The target was the phage-like element PBSX protein XkdT.

Target sequence: MSKWIGYLPDFYAASPQIAALQGALEQQTEALWTAENGLIDQLDVNKATWGLSCWEASLGLDVDVSRPDAYRRTRILSKLRGQGTTTVAMIQNVAESFYNGQVAVEEQPEAYRFDIRFLSSIGVPPNLDDLSAALEEIKPAHLAYDYIILYRTWGELEEKTWGELESRTWDEILGGEL

Starting binder sequence: SHELEELGELFIRVAVKKGISERTAKILARVLVPLIEEVAKGDPEREKRIIRSIRERLERIAQ

A model of the two together, with the target as the first chain:
């Protein structure tokens, strides 16, 4: 466990030493501790909910309760560990929180970039601008990114009659529901 | 409050004794104080009970 800590900045949300301390604090007066909204859980950034505001304020981050918890947690962890420690899984979790759908993040380290592929719908996701702003705050600064949007193929359109397509715009045909 | 500051200092000492880095212990203590204040909801007696409970646990852990 101590070797694990040596690979990352000093502060780790999953640190075995922090987890052991939290467990020991929970043993006594557990009913009072639990009834006071899971105070121990809030010391773990990955479990924190109402305590995220305390984390953000303590780290000098803007407090924005309207953002998804995944984004707030990743921003906190980025501040604690450094933006270079933001993982593919963290980026994927943030993107899925904004998208409300499944996302695949594909690294291209030799090109200093990653791609964000939206898997659950056809066409441009509606919250893309909000996601772009969030990614600029949490991504490693040296990496660029692009979005990969699903569009209909010509094979999928072959089943439609002229009447079915006649009232549609090109945006609807390529990325909308038919 | 003075009691919260003393609790934060005790927390740091116990955490470091248990192998947590001083940097991490200080960050956790800095976050712990406003978490306690939020749970206490401005009730001084509730705050005292929470502080006492945590202090007793920390002292036991330190043994």
């Amino acid at each position: 466990m101590s070797k694990w800590i040596g690979y990352l900045p000093d502060f780790y949300a999953a640190s075995p030493q922090i987890a052991a301390l939290q467990g020991a604090l929970e043993q006594q007066t557990e009913a009072l501790w639990t009834a006071e909204n899971g105070l121990i859980d809030q010391l773990d950034v990955n479990k924190a909910t109402w305590g995220l505001s305390c984390w953000e304020a303590s780290l000098g981050l803007d407090v924005d309760v309207s953002r998804p918890d995944a984004y707030r947690r990743t921003r906190i962890l980025s501040k604690l560990r450094g933006q270079g420690t933001t993982t593919v899984a963290m980026i994927q979790n943030v993107a899925e929180s904004f998208y409300n759908g499944q996302v695949a993040v594909e690294e291209q380290p030799e090109a200093y970039r990653f791609d964000i592929r939206f898997l659950s719908s056809i066409g441009v996701p509606p919250n893309l601008d909000d996601l772009s702003a969030a990614l600029e705050e949490i991504k490693p600064a040296h990496l660029a990114y692009d979005y990969i949007i699903l569009y209909r193929t010509w094979g999928e359109l072959e089943e439609k009659t002229w009447g079915e397509l006649e009232s549609r715009t090109w945006d609807e045909i390529l990325g909308g529901e038919l | 409050s003075h009691e919260l500051e003393e609790l934060g200092e005790l927390f740091i000492r116990v955490a470091v004794k248990k192998g947590i880095s001083e940097r991490t212990a200080k960050i956790l203590a800095r976050v712990l104080v406003p978490l306690i204040e939020e749970v206490a909801k401005g009730d001084p007696e509730r705050e005292k009970r929470i502080i006492r409970s945590i202090r007793e646990r920390l002292e036991r852990i330190a043994q």

All structures and binding effects described here were computed predictions rather than measurements.

The first design was p.Leu35Phe + p.Glu38Asn + p.Glu56Asn + p.Leu58Ile. In binder helix 2, Leu35 had nestled among target Leu39, Gln42, Leu43, Trp50, Gly51 and Cys54, and Glu38 had touched target Trp50. Predictions placed the design far below the parent sequence (the best so far), which was kept. No reliable binding mode emerged; phenylalanine may have overfilled the leucine's site.

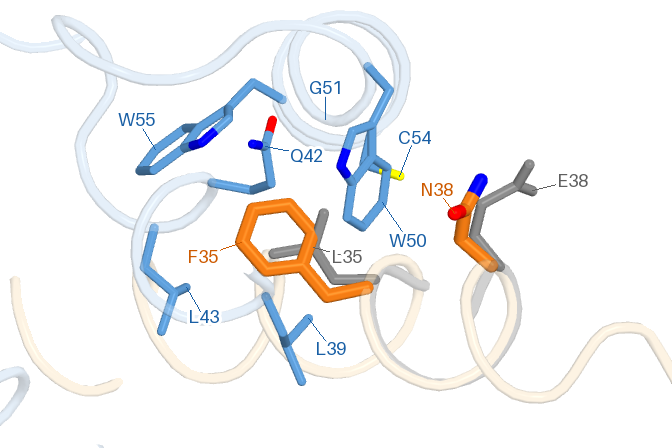
Binder p.Leu35Phe + p.Glu38Asn on the parent's pose (old side chains gray, new orange), near target Leu39, Leu43 and Trp50 (blue). Throughout, dashed lines are the polar contacts of just the one model drawn; some don't hold up in repeat predictions, and the text doesn't count them.

In p.Arg46Pro + p.Glu56Gln + p.Leu58Ala, all within helix 3, binder Arg46 had formed a salt bridge with target Glu36. The modelled variant looked like a far worse binder than the parent sequence. It could not be placed confidently, perhaps because proline disturbed the helix.

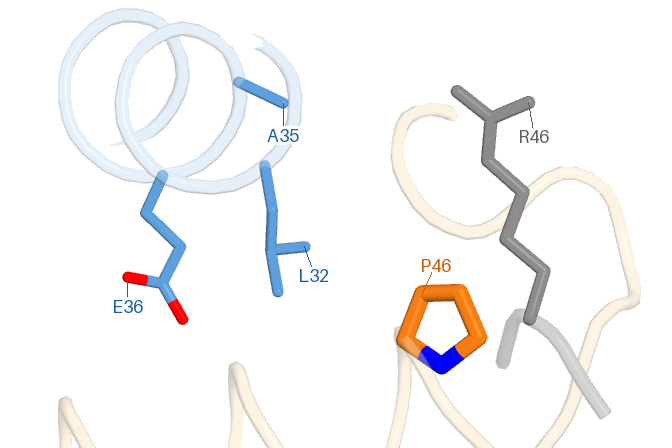
Binder p.Arg46Pro beside target Leu32, Ala35 and Glu36.

The design p.Val31Pro + p.Leu35Gln + p.Arg57Glu altered binder contacts with, respectively, target Trp55, the Leu39/Leu43 patch, and Leu25, Gln28 and Thr29. Incorporating it was predicted to reduce affinity greatly. No dependable complex resulted; a mid-helix proline and a polar amide in a hydrophobic site were both plausible causes.

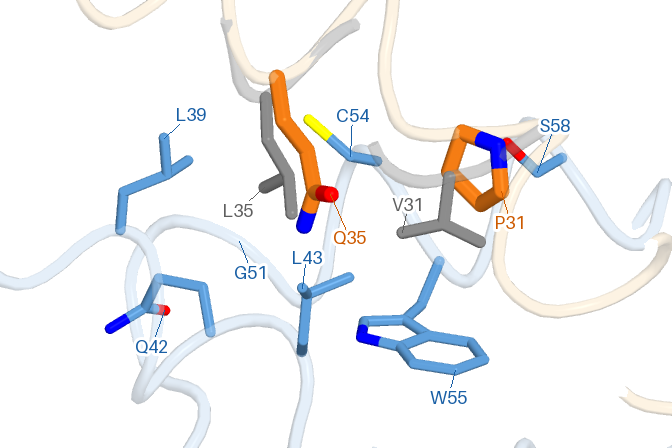
Binder p.Val31Pro + p.Leu35Gln on the parent's pose, near target Leu39, Leu43 and Trp55.

Next, p.Phe11Gly + p.Pro34Glu + p.Val39Thr replaced residues lying against, respectively, target Leu21, Cys54, and Glu36, Leu39 and Trp50. The computed effect was highly unfavorable for binding. The binder's placement became uncertain, possibly through loss of nonpolar surface.

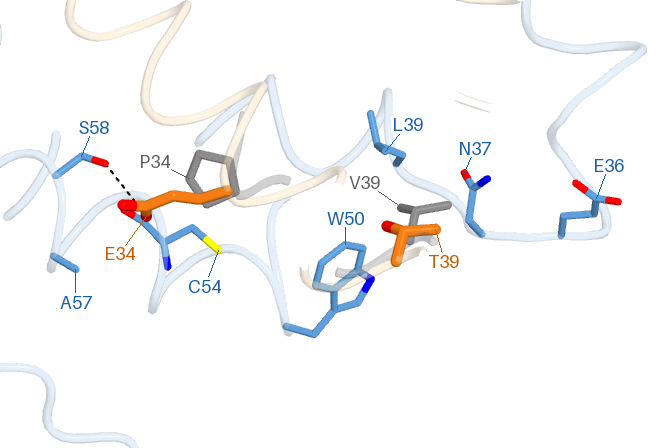
Binder p.Pro34Glu + p.Val39Thr near target Leu39, Trp50 and Cys54.

With p.Phe11Ile + p.Arg46Lys + p.Glu56Asp, the contacts with target Leu21 and Glu36 were again involved. Relative to the parent sequence, the modelled association weakened sharply. No trustworthy interface was available to explain this, although isoleucine and aspartate might have strained the binder's fold.

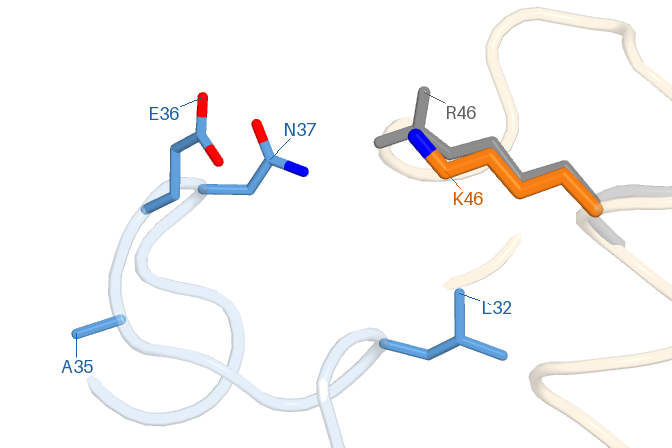
Binder p.Arg46Lys beside target Leu32 and Glu36.

In p.Ile20His + p.Ile27Trp + p.Glu56Tyr + p.Ile61Trp, the binder's loop residue Ile20 had touched target Gln17 and Ile18, Ile27 target Leu80, and Ile61 target Leu21 and Ala24. Versus the parent sequence, this variant was predicted to be much the weaker binder. Its position was unresolved, and the bulky rings may not have fitted.

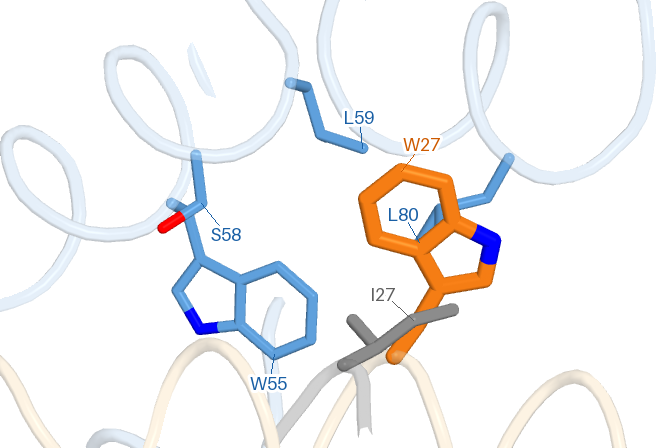
Binder p.Ile27Trp near target Trp55, Leu59 and Leu80.

The design p.Arg46Lys + p.Ile50Val + p.Ser53Glu changed the arginine paired with target Glu36 and two helix 3 residues that had only grazed the target. Predictions placed it above the parent sequence, and it was carried forward. The new residues merely brushed target Leu32, Leu39 and Trp33, respectively, so the contacts did not explain the gain. The salt bridge was apparently dispensable.

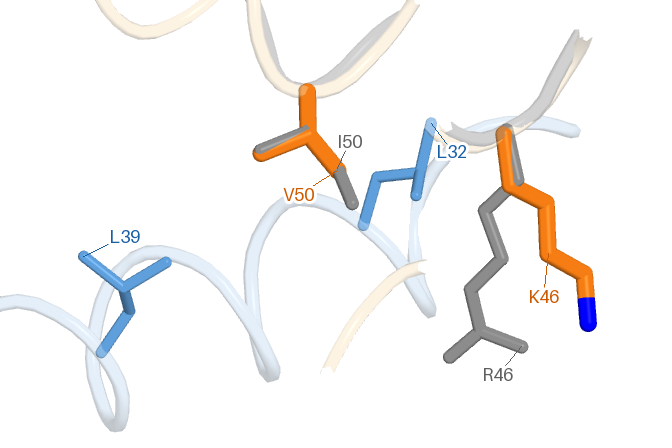
Binder p.Arg46Lys + p.Ile50Val near target Leu32 and Leu39, with the parent overlaid on the new pose.

In p.Pro34Leu + p.Glu38Lys + p.Ile54Met, the outgoing residues had touched target Cys54, Trp50 and, faintly, Leu39. The modelled variant looked like a better binder and became the parent sequence. Binder Leu34 met target Cys54 and Ser58, Lys38 lay along target Trp50 and Cys54 while hydrogen-bonding to target Ser53, and Met54 reached target Ile40. Binder Arg30 also gained a hydrogen bond to the backbone of target Ser58. Removing proline may have regularized helix 2 while longer side chains extended the interface, but no replacement was tested alone.

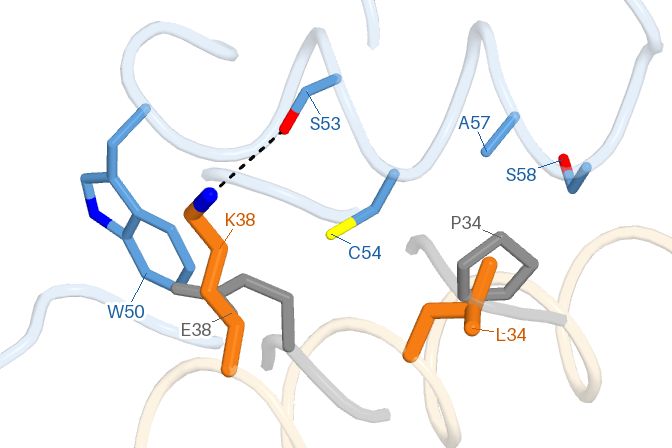
Binder p.Pro34Leu + p.Glu38Lys near target Trp50, Ser53, Cys54 and Ser58.

Of the residues replaced in p.Arg49Glu + p.Glu53Gly + p.Leu58Tyr, only binder Glu53 had made firm contact, with target Ala31 and Trp33. Incorporating these replacements was expected to reduce affinity. All three new residues only skimmed the target, and binder Arg30 lost its hydrogen bond. Glycine may have loosened helix 3.

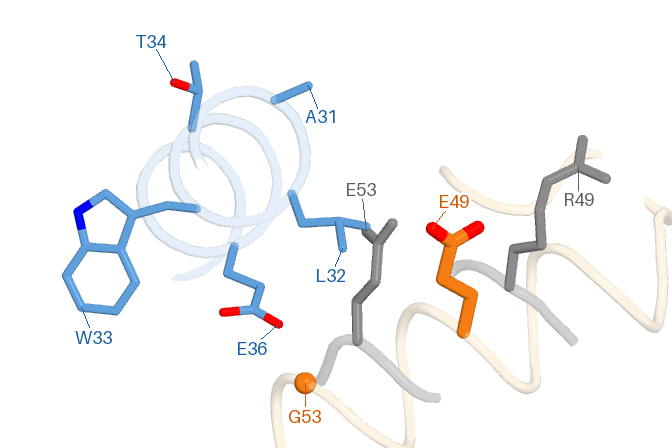
Binder p.Arg49Glu + p.Glu53Gly near target Leu32, Trp33 and Glu36.

In p.Thr24Ile + p.Glu53Ala + p.Arg57Leu, binder Thr24 had touched target Tyr12 and Ile18, and Arg57 had hydrogen-bonded to target Thr34 and the Leu25 backbone. The computed effect was roughly neutral for binding, and the parent sequence stayed. In a shifted pose, binder Ile24 met target Phe11, Ala53 target Trp33, and Leu57 target Leu21 and Leu25. Nonpolar packing perhaps offset the lost hydrogen bonds.

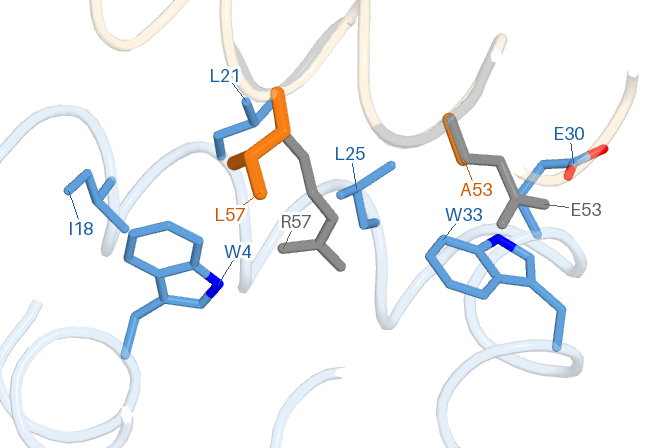
Binder p.Glu53Ala + p.Arg57Leu near target Leu21, Leu25 and Trp33, with the parent overlaid on the new pose.

The design p.Lys38Leu + p.Arg49Glu + p.Glu53Asn + p.Leu58Met replaced the lysine bonded to target Ser53, along with three helix 3 residues. Relative to the parent sequence, the predicted association weakened. Binder Leu38 still lay against target Trp50 and Cys54 but lacked the hydrogen bond, while Asn53 gained one to target Glu36. Losing the lysine may have mattered, as may binder Glu49, which the earlier design containing it also left under suspicion.

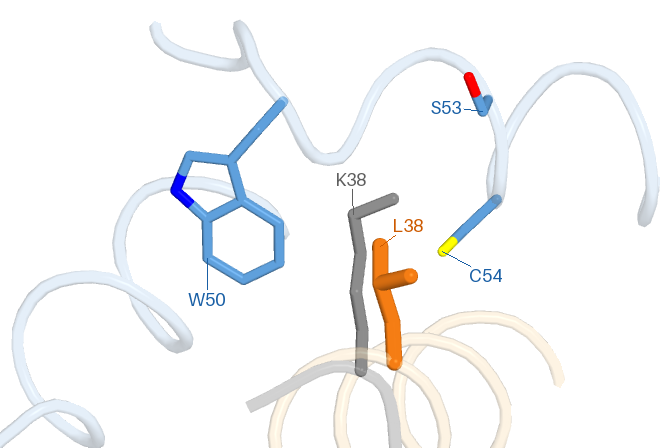
Binder p.Lys38Leu beside target Trp50, Ser53 and Cys54.

In p.Val31Ile + p.Lys46Leu + p.Arg49Trp + p.Ile61Tyr, binder Val31 had touched target Leu43 and Trp55, and Ile61 target Leu21, Ala24 and Leu25. Versus the parent sequence, the variant was predicted to bind far more weakly. Binder Ile31 kept its partners, and Leu46 and Trp49 reached target Leu32, but binder Tyr61 lost steady contact. The pose shifted, bringing binder Glu53 near the like-charged target Glu36; these costs may have outweighed the added packing.

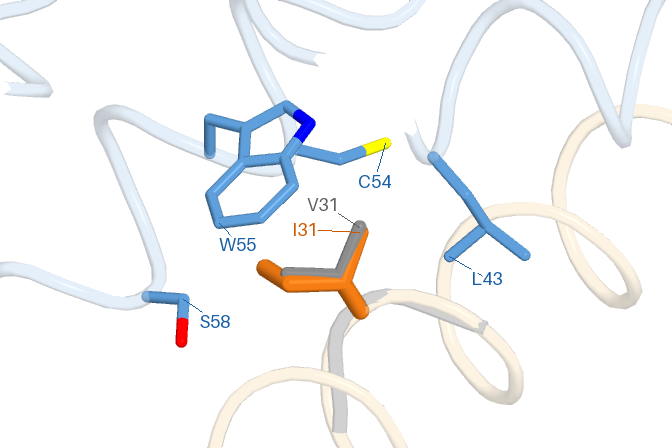
Binder p.Val31Ile near target Leu43 and Trp55, with the parent overlaid on the new pose.

Next, p.Lys38Glu + p.Glu53Ala + p.Arg57Leu changed the binder's partners for target Ser53, Trp33 and Thr34. Predictions placed it below the parent sequence. Binder Glu38 retained only target Trp50, Ala53 grazed target Leu32, and Leu57 met target Leu25 and Gln28. Because the latter two replacements had been tolerated alongside p.Thr24Ile, losing the lysine's hydrogen bond was a plausible, though unisolated, cause.

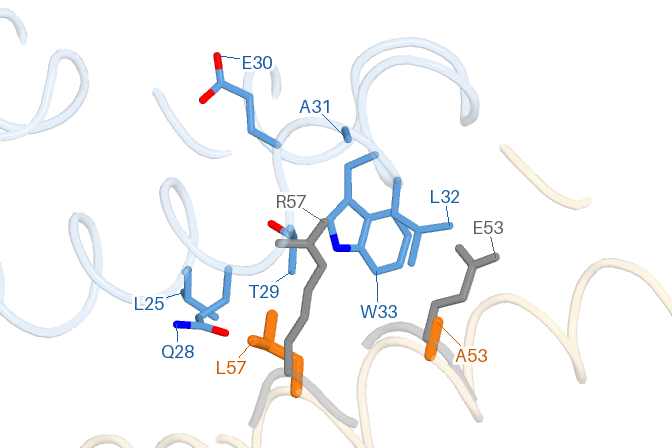
Binder p.Glu53Ala + p.Arg57Leu near target Leu25, Gln28, Leu32 and Trp33.

In p.Phe11Met + p.Thr24Ile + p.Lys26Arg + p.Ile36Val, binder Phe11 had rested on target Leu21, and Thr24 on target Tyr12 and Ile18; the others had made little or no contact. The modelled variant looked like a better binder and became the parent sequence. Binder Met11 now met target Leu43, whereas the other new residues made at most faint contact. As the pose shifted, binder Ile20 lost its contacts, Ile27 gained target Trp55 and Leu59, and binder Arg23 hydrogen-bonded to the backbone of target Leu80. Better seating of helix 2 may explain the gain.

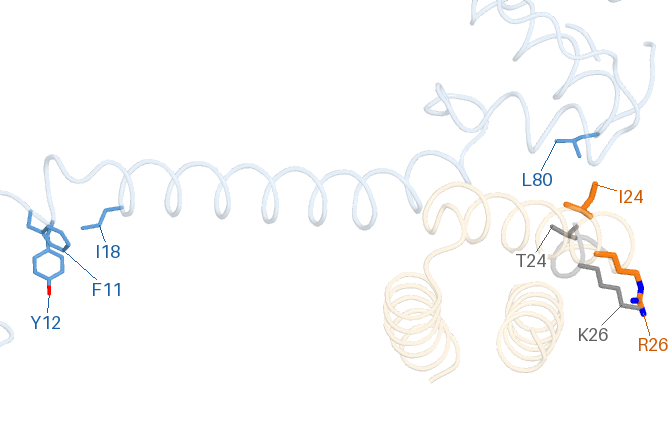
Binder p.Thr24Ile + p.Lys26Arg with target Phe11, Tyr12, Ile18 and Leu80.

The design p.Ile24Ser + p.Arg30Leu + p.Arg57Glu replaced residues that had, respectively, grazed target Leu80, bonded to the Ser58 backbone and rested on Ile40. Incorporating it was predicted to reduce affinity greatly. Binder Leu30 still touched target Ser58, and binder Glu57 hydrogen-bonded to target Gln28 in a shifted pose. However, binder positions 23 and 30 lost their bonds to the target backbone, which probably contributed.

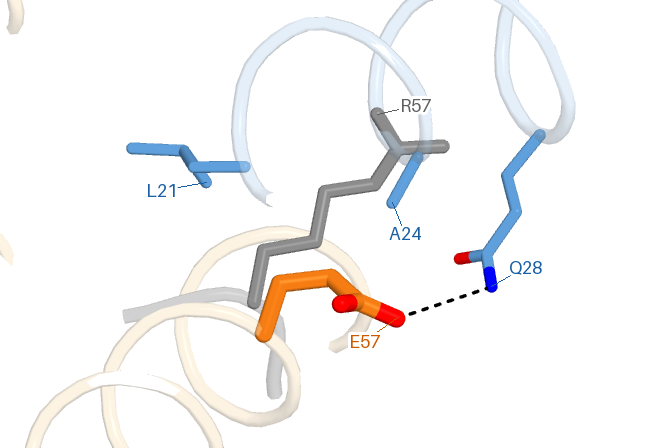
Binder p.Arg57Glu near target Leu21, Ala24 and Gln28, with the parent overlaid on the new pose.

Of the residues replaced in p.Glu6Arg + p.Lys18Tyr + p.Ile27Thr, only binder Ile27 had made steady contact, with target Trp55, Leu59 and Leu80. The computed effect was about neutral for binding, and the parent sequence was retained. In a shifted pose, binder Tyr18 gained target Ala20, Leu21 and Ala24, while binder Thr27 no longer reached target Leu80. Gains and losses seemingly cancelled.

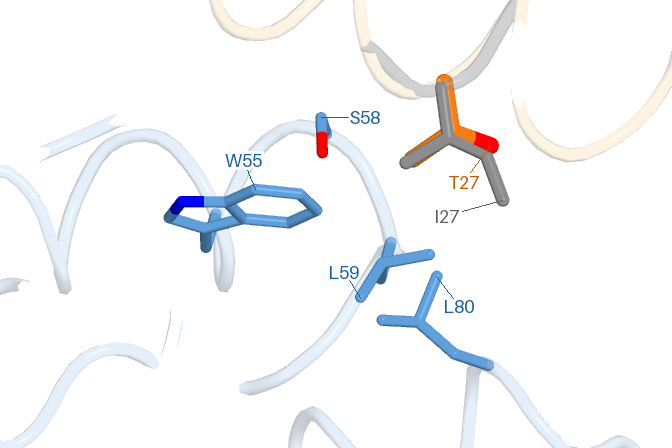
Binder p.Ile27Thr near target Trp55, Leu59 and Leu80, with the parent overlaid on the new pose.

The best design overall thus carried p.Phe11Met + p.Thr24Ile + p.Lys26Arg + p.Pro34Leu + p.Ile36Val + p.Glu38Lys + p.Arg46Lys + p.Ile50Val + p.Ser53Glu + p.Ile54Met. It was predicted to bind far better than the starting binder, through a confidently modelled interface.

Final sequence: SHELEELGELMIRVAVKKGISERIARILARVLVLLVEKVAKGDPEKEKRVIREMRERLERIAQ

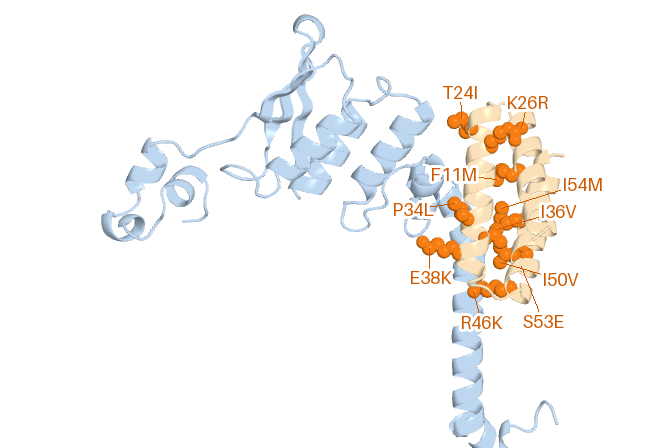
The final complex, with the target pale blue, the binder pale orange and side chains differing from the start as orange spheres.

The predictions favored an aliphatic face on binder helix 2 (Ile27, Leu28, Val31, Leu32, Leu34, Leu35 and Val39) covering target Leu39, Leu43, Trp50, Cys54, Trp55 and Leu59. Flexible binder Met11 and Met54 supplemented this packing at target Leu43, Leu39 and Ile40. At the rim, long hydrogen-bond donors were preferred: binder Arg23 for the backbone of target Lys79 and Leu80, Arg30 for that of target Ser58, and Lys38 for target Ser53. A salt bridge to target Glu36 appeared unnecessary. Although replacements were always tested in groups, the predictions disfavored designs that introduced proline or glycine into binder helices, put polar or aromatic residues at position 35, placed large aromatics at 27 or 61, or removed the donors at 30 or 38.